Researcher: The target is 2,4-dihydroxyhept-2-ene-1,7-dioic acid aldolase from Alphaproteobacteria, possibly just one domain of it, and the binder is an antibody Fv.

Target sequence: MTRSATTTIHSTKAGSYLQQLCKHFGHKVEADFTPNSGWIKFGFGRADLSAEPDCLKMTATSDDPQALATLKQVLASHLERFAFREDLRIDWKE

Starting Fv: VH: QVKLVQSGAEVKKPGASVKVSCKASGYTFTKANNAWVRQAPGQGLEWIGEITLRNKSTNYAQKFQGRATMTADTSTSTVYMELSSLRSEDTAVYYCARYSESKWGGAVWGQGTTVTVSS VL: DIQMTQSPSSLSASVGDRVTITCQASQDLLFEQNWYQQKPGKAPKLLIYYARFLASGVPSRFSGSGSGTDYTFTISSLQPEDIATYYCQQDDGPIDTFGGGTKVEIK

This is the structural model for those sequences.
Amino acid sequence: MTRSATTTIHSTKAGSYLQQLCKHFGHKVEADFTPNSGWIKFGFGRADLSAEPDCLKMTATSDDPQALATLKQVLASHLERFAFREDLRIDWKE
Amino acid sequence: QVKLVQSGAEVKKPGASVKVSCKASGYTFTKANNAWVRQAPGQGLEWIGEITLRNKSTNYAQKFQGRATMTADTSTSTVYMELSSLRSEDTAVYYCARYSESKWGGAVWGQGTTVTVSS
Amino acid sequence: DIQMTQSPSSLSASVGDRVTITCQASQDLLFEQNWYQQKPGKAPKLLIYYARFLASGVPSRFSGSGSGTDYTFTISSLQPEDIATYYCQQDDGPIDTFGGGTKVEIK
Repeated sequence: MTRSATTTIHSTKAGSYLQQLCKHFGHKVEADFTPNSGWIKFGFGRADLSAEPDCLKMTATSDDPQALATLKQVLASHLERFAFREDLRIDWKE
Repeated sequence: QVKLVQSGAEVKKPGASVKVSCKASGYTFTKANNAWVRQAPGQGLEWIGEITLRNKSTNYAQKFQGRATMTADTSTSTVYMELSSLRSEDTAVYYCARYSESKWGGAVWGQGTTVTVSS
Repeated sequence: DIQMTQSPSSLSASVGDRVTITCQASQDLLFEQNWYQQKPGKAPKLLIYYARFLASGVPSRFSGSGSGTDYTFTISSLQPEDIATYYCQQDDGPIDTFGGGTKVEIK
């Protein structure tokens, strides 16, 4: 049973964060991106990202509820690290 | 699945260089990162560096900056690690490792290459 | 480079015992932490990735936990084939680091 969660983050640096996330994880797992879209295939789930000039959307997908919870933590914590100059609000909706 | 086969054992004198090869089989060679890890006799694992095959950028542990050089030949699916100015403490087994492209998130390891540095 | 402090450096336990190994990082790893098993003369083998997920084919007696700077590896019931050296590893960013290793022996 596939489960997903989505968050929409407001930032004018959305495209930069998308690239930083995809590049970071691409060292270990399969990932790719364009300036305004990207994806990351983890061993325990998948992330899909899209960026507009003032908005980053992230969708986390997994077949396991606990893996989905971990994926949300991994994505949110890395985004917060890259966004050290902003106080982003990251709220997930399932 | 990816398999990594390394070149054979080497005996070197202090001050020389050694170049170890690691041949990969696998469809998406250019998308993978390759790392090198060594282990001296009776000691732990020590990460040397990596080469990012997508753009061929390299990263080295601070200890190996200036002595280690990693290169890749995509036409033969082979990565190389060269270590210069060898000393006796460089005697070790040298492993190549490649991050898995499967959903497992792990690394595939070569069989190891023994490098002995002695006078 | 991120430093990884692993303890203990060695331990001796009986078959069936619970074994715990800890690893402390010099900075928050955000779950980008792995555990490897190495038997003599062999390349290391991945057991746990992203701090908590079992690699394929790894027995369920192995587990990982932790977050931030503190990570724990557990063997719930030690078996004879688990004699090995275990390494924590961080792969947060472009530079990896291994812990010093823990040699596990049977009494």

What is the site like?

Modeller: It is largely helical. One side has His24, His27 and Lys28, followed by a loop carrying Glu30. Another helical stretch runs from Gln66 to Arg81, and a loop supplies Phe42 and Phe44. Every structure and outcome here is a computed prediction, with no binding measurement behind it.

H: and L: mark the antibody's heavy and light chains, and unprefixed residues are the target's. Numbering is sequential along each chain.

Researcher: Is the first trial, H:N33S+L:F31Q, expected to be affinity-enhancing or affinity-reducing?

Modeller: Expected to be reducing, so the starting design remains the parent sequence, the best so far. H:Ser33 keeps asparagine's hydrogen bond to the His27 backbone. In CDR-L1, however, L:Phe31 lies against Gln73 and Val74, while glutamine only grazes Gln73. Lost nonpolar contact is the likely cost, though the mutations aren't tested separately.

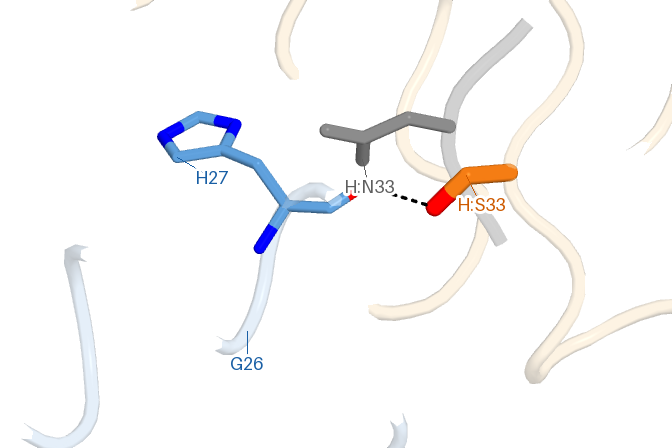
H:N33S beside Gly26 and His27, with the old side chain gray, the new one orange and target residues blue. Here and below, any dashes link polar atoms that lie close in one sampled model; the text goes by what most predictions agree on, which may be fewer bonds.

Researcher: H:S100N+H:G105N: keep or toss, binding-wise?

Modeller: Either; predicted binding is about the same, and the parent sequence stays. In CDR-H3, H:Ser100 only brushes Lys28, H:Gly105 has no lasting contact, and neither asparagine finds a partner. H:Tyr99 and H:Glu101 gain hydrogen bonds to the backbones of His27 and Glu30, respectively. But H:Glu101 also nears Glu30's like charge, which may offset those gains.

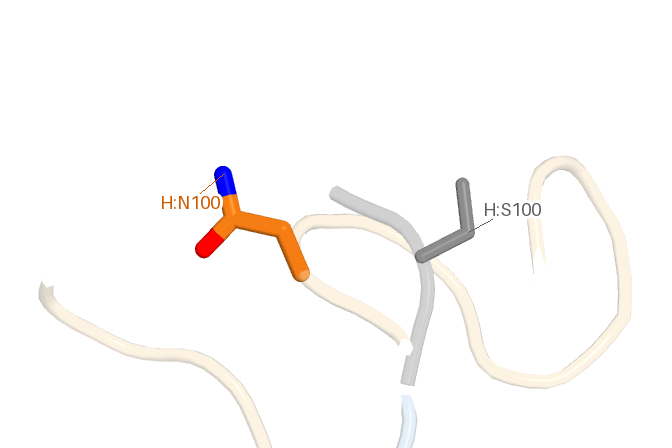
H:S100N, with no target residue close enough to be drawn.

Researcher: Describe the predicted binding consequence of H:Y99V+H:E101V.

Modeller: Improvement. This becomes the parent sequence. H:Val99 gives up the tyrosine's hydrogen bond to Lys28 but still rests against that residue. H:Glu101 only skims Glu30, whereas H:Val101 makes a backbone-to-backbone hydrogen bond with Lys28. Removing a negative charge near Glu30 may help, but the credit belongs to the pair.

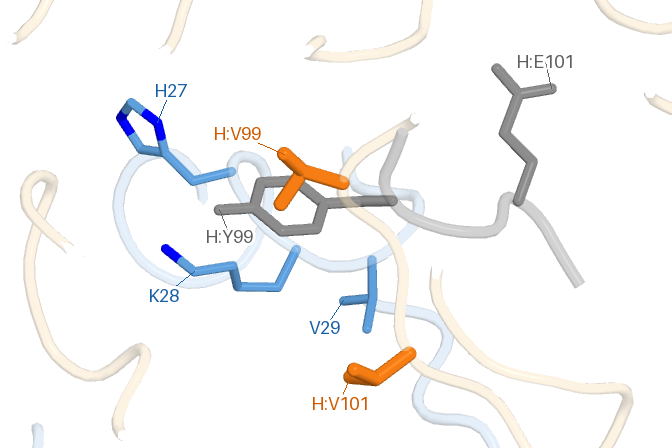
H:Y99V+H:E101V with His27, Lys28 and Val29.

Researcher: Compare L:F31L+L:F53L with the parent sequence: which binds more tightly?

Modeller: The variant is predicted to, and both mutations carry forward. L:Leu31 retains the contacts with Gln73 and Val74. In CDR-L2, L:Leu53 keeps Phe44, Ala67 and Thr70 and adds Gln66. Leucine stays hydrophobic with less bulk, so it may fit better.

Elsewhere, H:Lys31 meets Glu30, L:Tyr49 meets Phe44, and L:Arg52 hydrogen-bonds to Gln73. The hydrogen bonds from H:Glu50 to His27 and from H:Val101 to Lys28 disappear.

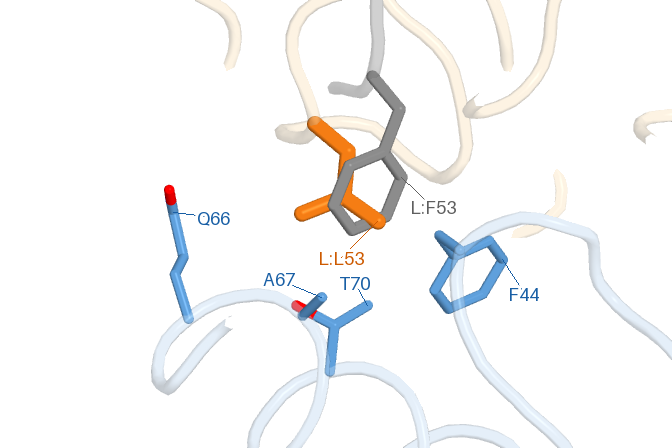
L:F53L with Phe44, Gln66, Ala67 and Thr70.

Researcher: How's binding affected by H:S102Y+L:R52Y?

Modeller: Negatively, in the prediction, so both are dropped. L:Tyr52 loses the arginine's hydrogen bond to Gln73 and only brushes Gln66 and Thr70. H:Tyr102, like the serine, makes marginal contact around Gly43. L:Gly93 gains a backbone hydrogen bond to Lys28, apparently too little to compensate.

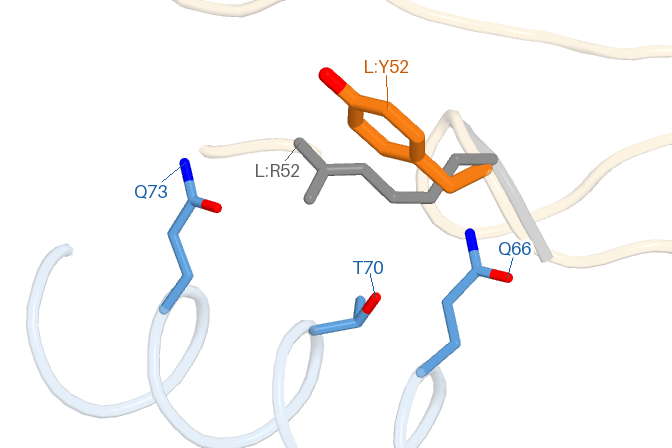
L:R52Y with Gln66, Thr70 and Gln73.

Researcher: Is H:V99L+L:L53T expected to enhance or reduce affinity?

Modeller: Expected to reduce it greatly, and the parent sequence stands. L:Thr53 keeps only a trace of contact with Thr70, losing Phe44, Gln66 and Ala67. H:Leu99 loses the valine's already faint touch on Lys28. Although L:Tyr50 picks up Phe25, I suspect the smaller, more polar threonine leaves too much of leucine's patch uncovered.

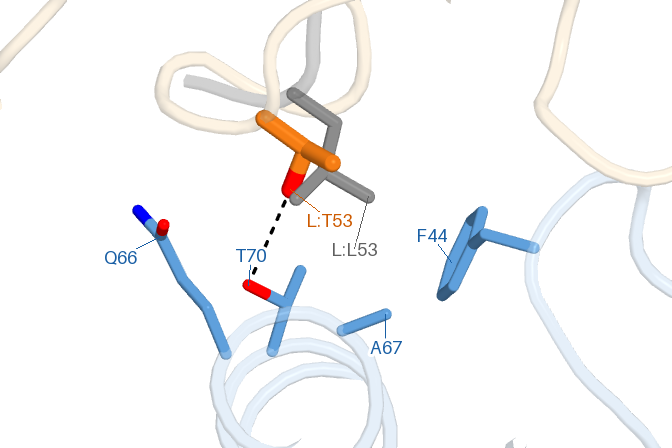
L:L53T with Phe44, Gln66, Ala67 and Thr70.

Researcher: Keep or toss H:S100K+L:D91E?

Modeller: Either; modelled binding is essentially unaffected, so neither carries forward. H:Lys100 lies along Lys28 and Val29, where serine hardly reaches Lys28. In CDR-L3, L:Glu91 keeps the aspartate's contact with Lys28 and adds a backbone hydrogen bond. The contacts don't explain why these additions bring no benefit.

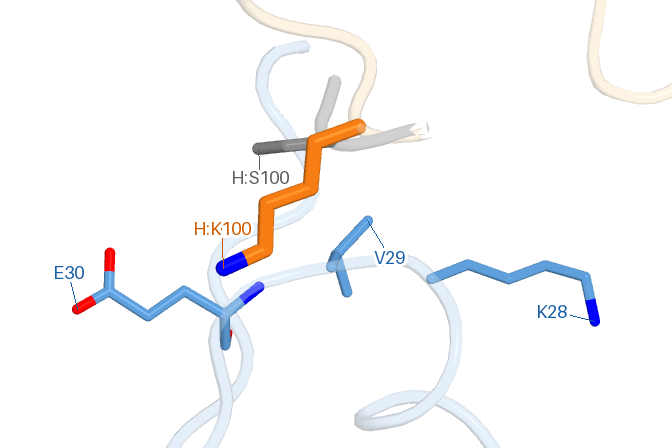
H:S100K with Lys28, Val29 and Glu30.

Researcher: What is the predicted binding consequence of H:N33Q+L:L29P?

Modeller: None. The parent sequence stays. In CDR-H1, H:Gln33 preserves the hydrogen bond to the His27 backbone and also leans against His27 and Lys28. Asparagine, serine and glutamine can therefore all supply that bond. L:Pro29 is as peripheral to Arg81 as the leucine is.

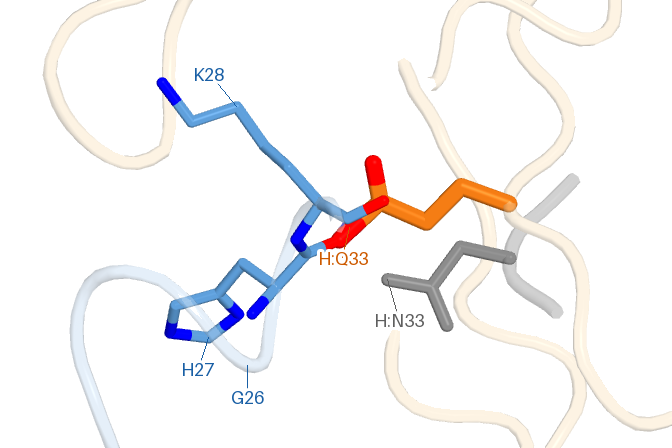
H:N33Q with Gly26, His27 and Lys28.

Researcher: Which binds more tightly, H:V101F+H:W104Y or the parent sequence?

Modeller: Neither; they look equivalent in the prediction, so the parent sequence is retained. H:Phe101, like valine, only skirts Val29 and the loop around Phe42. H:Trp104 sits against Phe44, Asp64 and Ala67, while tyrosine makes no consistent contact. The tryptophan's contacts may be dispensable, unless the phenylalanine masks their loss.

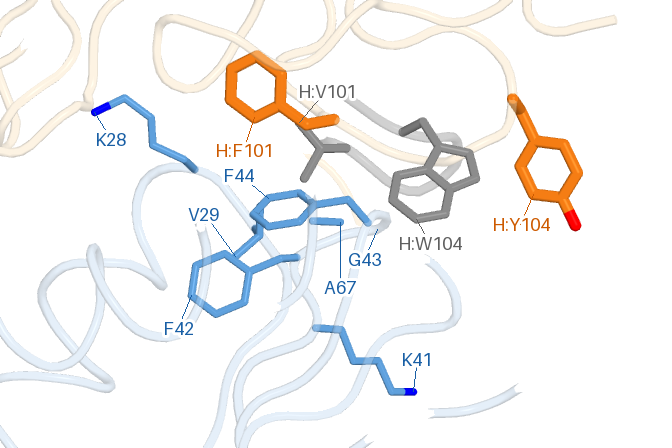
H:V101F+H:W104Y with target residues including Val29, Phe42, Phe44 and Ala67.

Researcher: How does L:L30R+L:L53G affect binding?

Modeller: Very negatively, as modelled, and it is discarded. L:Gly53 has no side chain to cover leucine's patch and scarcely reaches Thr70. L:Arg30 still lies against His78 and Arg81, but trades leucine's packing against Ser77 for a backbone hydrogen bond, and puts positive charge near Arg81, whose salt bridge shifts from L:Asp92 to L:Asp28. The uncovered patch is a plausible cause, though both mutations could hurt.

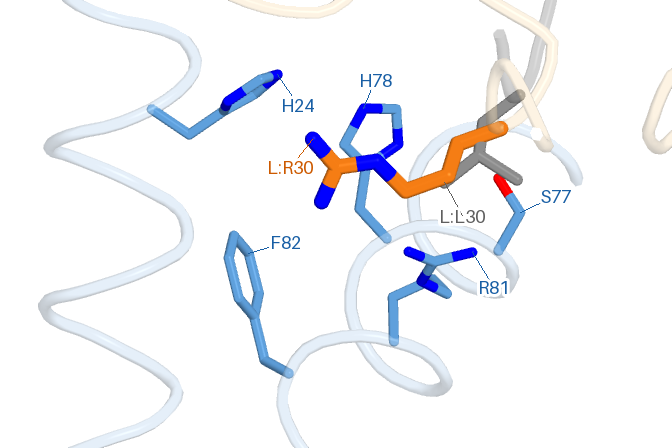
L:L30R with His24, Ser77, His78, Arg81 and Phe82.

Researcher: Should H:R54Q+H:S100G be affinity-enhancing or affinity-reducing?

Modeller: Expected to be neither, so the parent sequence holds. In CDR-H2, H:Arg54 only grazes Gly26 and Ala31 here, so glutamine probably forfeits little by losing touch. H:Gly100 replaces serine's faint contact with Lys28 with a backbone-to-backbone hydrogen bond, without evident net benefit.

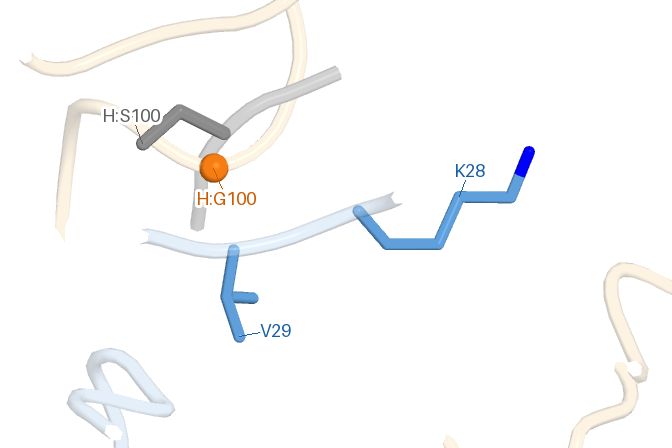
H:S100G with Lys28 and Val29.

Researcher: H:K31R+L:L31Y+L:Y50R: keep or toss?

Modeller: Toss; predicted binding worsens sharply. L:Tyr50 nestles against Phe42, Phe44 and Val74, whereas arginine retains only Phe44. A charged group probably suits that hydrophobic cluster poorly. H:Arg31 keeps the salt bridge to Glu30 but loses lysine's close packing there, and L:Tyr31 still covers Gln73 and Val74. That points toward L:Y50R without isolating it.

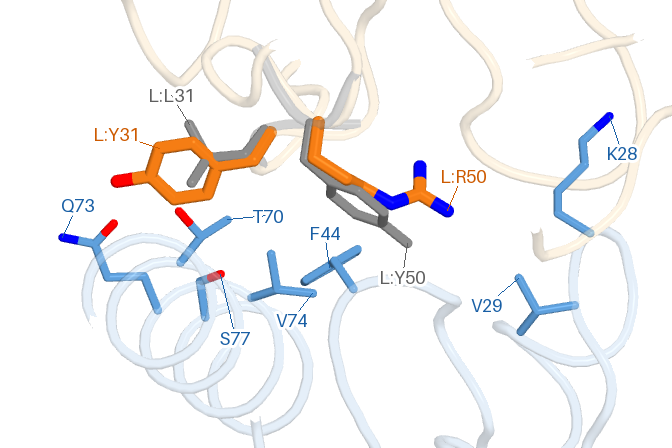
L:Y50R+L:L31Y with target residues including Phe44, Thr70, Gln73 and Val74.

Researcher: What is the predicted binding consequence of L:D28T+L:L30M+L:G93H?

Modeller: Decline. All three are dropped. L:Thr28 loses the backbone hydrogen bond that aspartate makes to Arg81. L:Met30 preserves leucine's contacts with Ser77, His78 and Arg81, and L:His93 merely brushes His27 where glycine brushes His24. The lost bond may contribute, but the contacts offer no firm explanation.

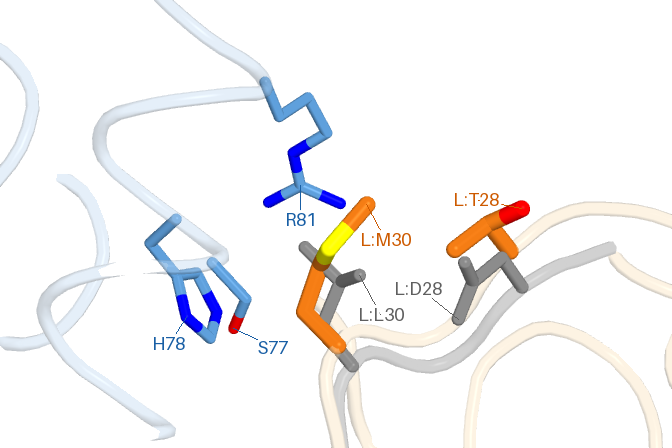
L:L30M+L:D28T with Ser77, His78 and Arg81.

Researcher: Compare H:N55L+L:D91S+L:D92F with the parent sequence: which binds more tightly?

Modeller: The variant, as predicted here, and it becomes the parent sequence. L:Phe92 exchanges aspartate's salt bridge with Arg81 for packing against His24. L:Ser91 loosens aspartate's contact with Lys28, and H:Leu55 skims Gly26 and His27, where asparagine has no lasting contact.

H:Arg54 gains hydrogen bonds to the Gly26 and Val29 backbones, while L:Asp28 loses its bond to Arg81. The aromatic contact and new bonds may together outweigh the losses.

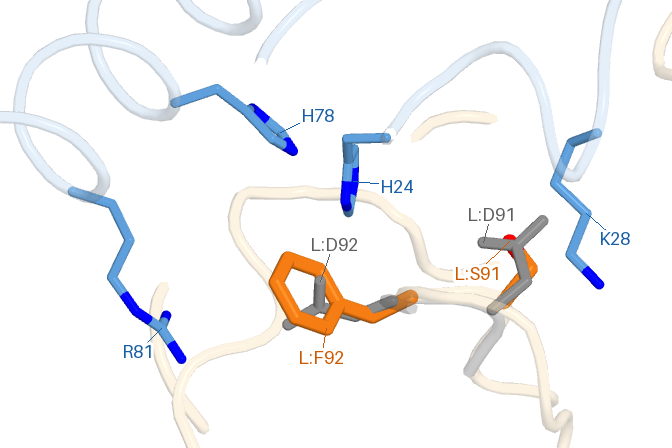
L:D92F+L:D91S with His24, Lys28, His78 and Arg81.

Researcher: How's binding affected by L:L53H+L:D96Q?

Modeller: Very negatively, in the prediction, so neither is kept. L:Gln96 loses aspartate's salt bridge to Lys28, and H:Glu50 loses its bridge to the same lysine. L:His53 gains Ala67 and a hydrogen bond to Thr70, but gives up leucine's contact with Phe44. Both the unpaired charge and the lost hydrophobic contact could matter.

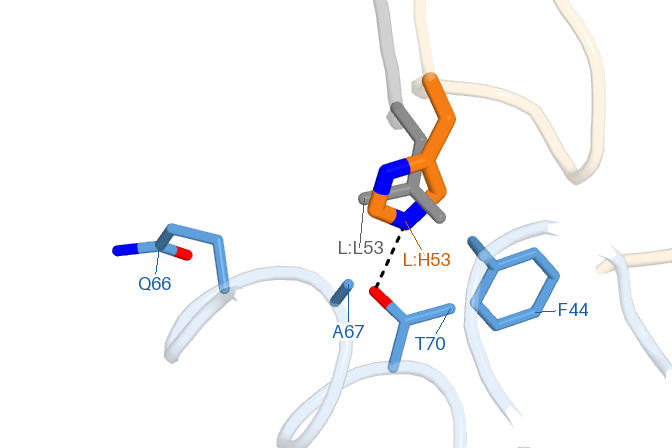
L:L53H with Phe44, Gln66, Ala67 and Thr70.

Researcher: Which design is best overall?

Modeller: The one carrying H:N55L+H:Y99V+H:E101V+L:F31L+L:F53L+L:D91S+L:D92F. It is predicted to bind far better than the start, with a confidently modelled interface.

Final Fv: VH: QVKLVQSGAEVKKPGASVKVSCKASGYTFTKANNAWVRQAPGQGLEWIGEITLRLKSTNYAQKFQGRATMTADTSTSTVYMELSSLRSEDTAVYYCARVSVSKWGGAVWGQGTTVTVSS VL: DIQMTQSPSSLSASVGDRVTITCQASQDLLLEQNWYQQKPGKAPKLLIYYARLLASGVPSRFSGSGSGTDYTFTISSLQPEDIATYYCQQSFGPIDTFGGGTKVEIK

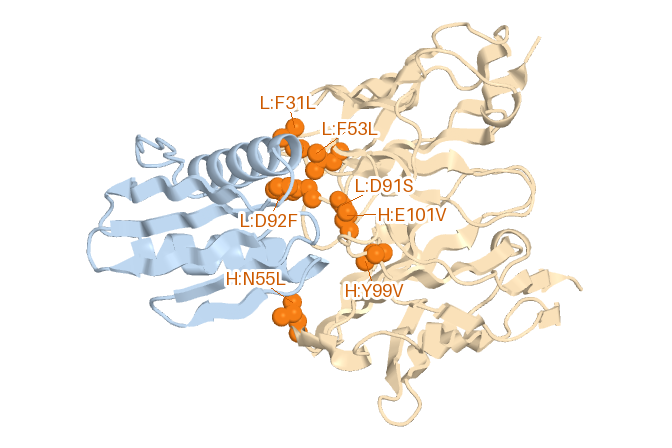
The whole final complex, with the target pale blue, the binder pale orange and side chains that differ from the start as orange spheres.

Researcher: What does this target want from a binder?

Modeller: The predictions favor hydrophobic coverage from the light chain: L:Tyr50 and L:Leu53 around Phe44, L:Leu31 on Gln73 and Val74, L:Leu30 along Ser77, His78 and Arg81, and L:Phe92 against His24.

They also favor complementary charges, with H:Glu50 and L:Asp96 at Lys28 and H:Lys31 at Glu30. Hydrogen bonds complete the interface: L:Glu32 to His24 and His78, L:Arg52 to Gln73, and H:Asn33 and H:Arg54 to the backbone around His27.

They disfavor small or polar replacements for L:Leu53, glutamine for L:Phe31, arginine for L:Tyr50, and removing the acidic partners of Lys28. Every trial combines mutations, so these single-position preferences remain inferences.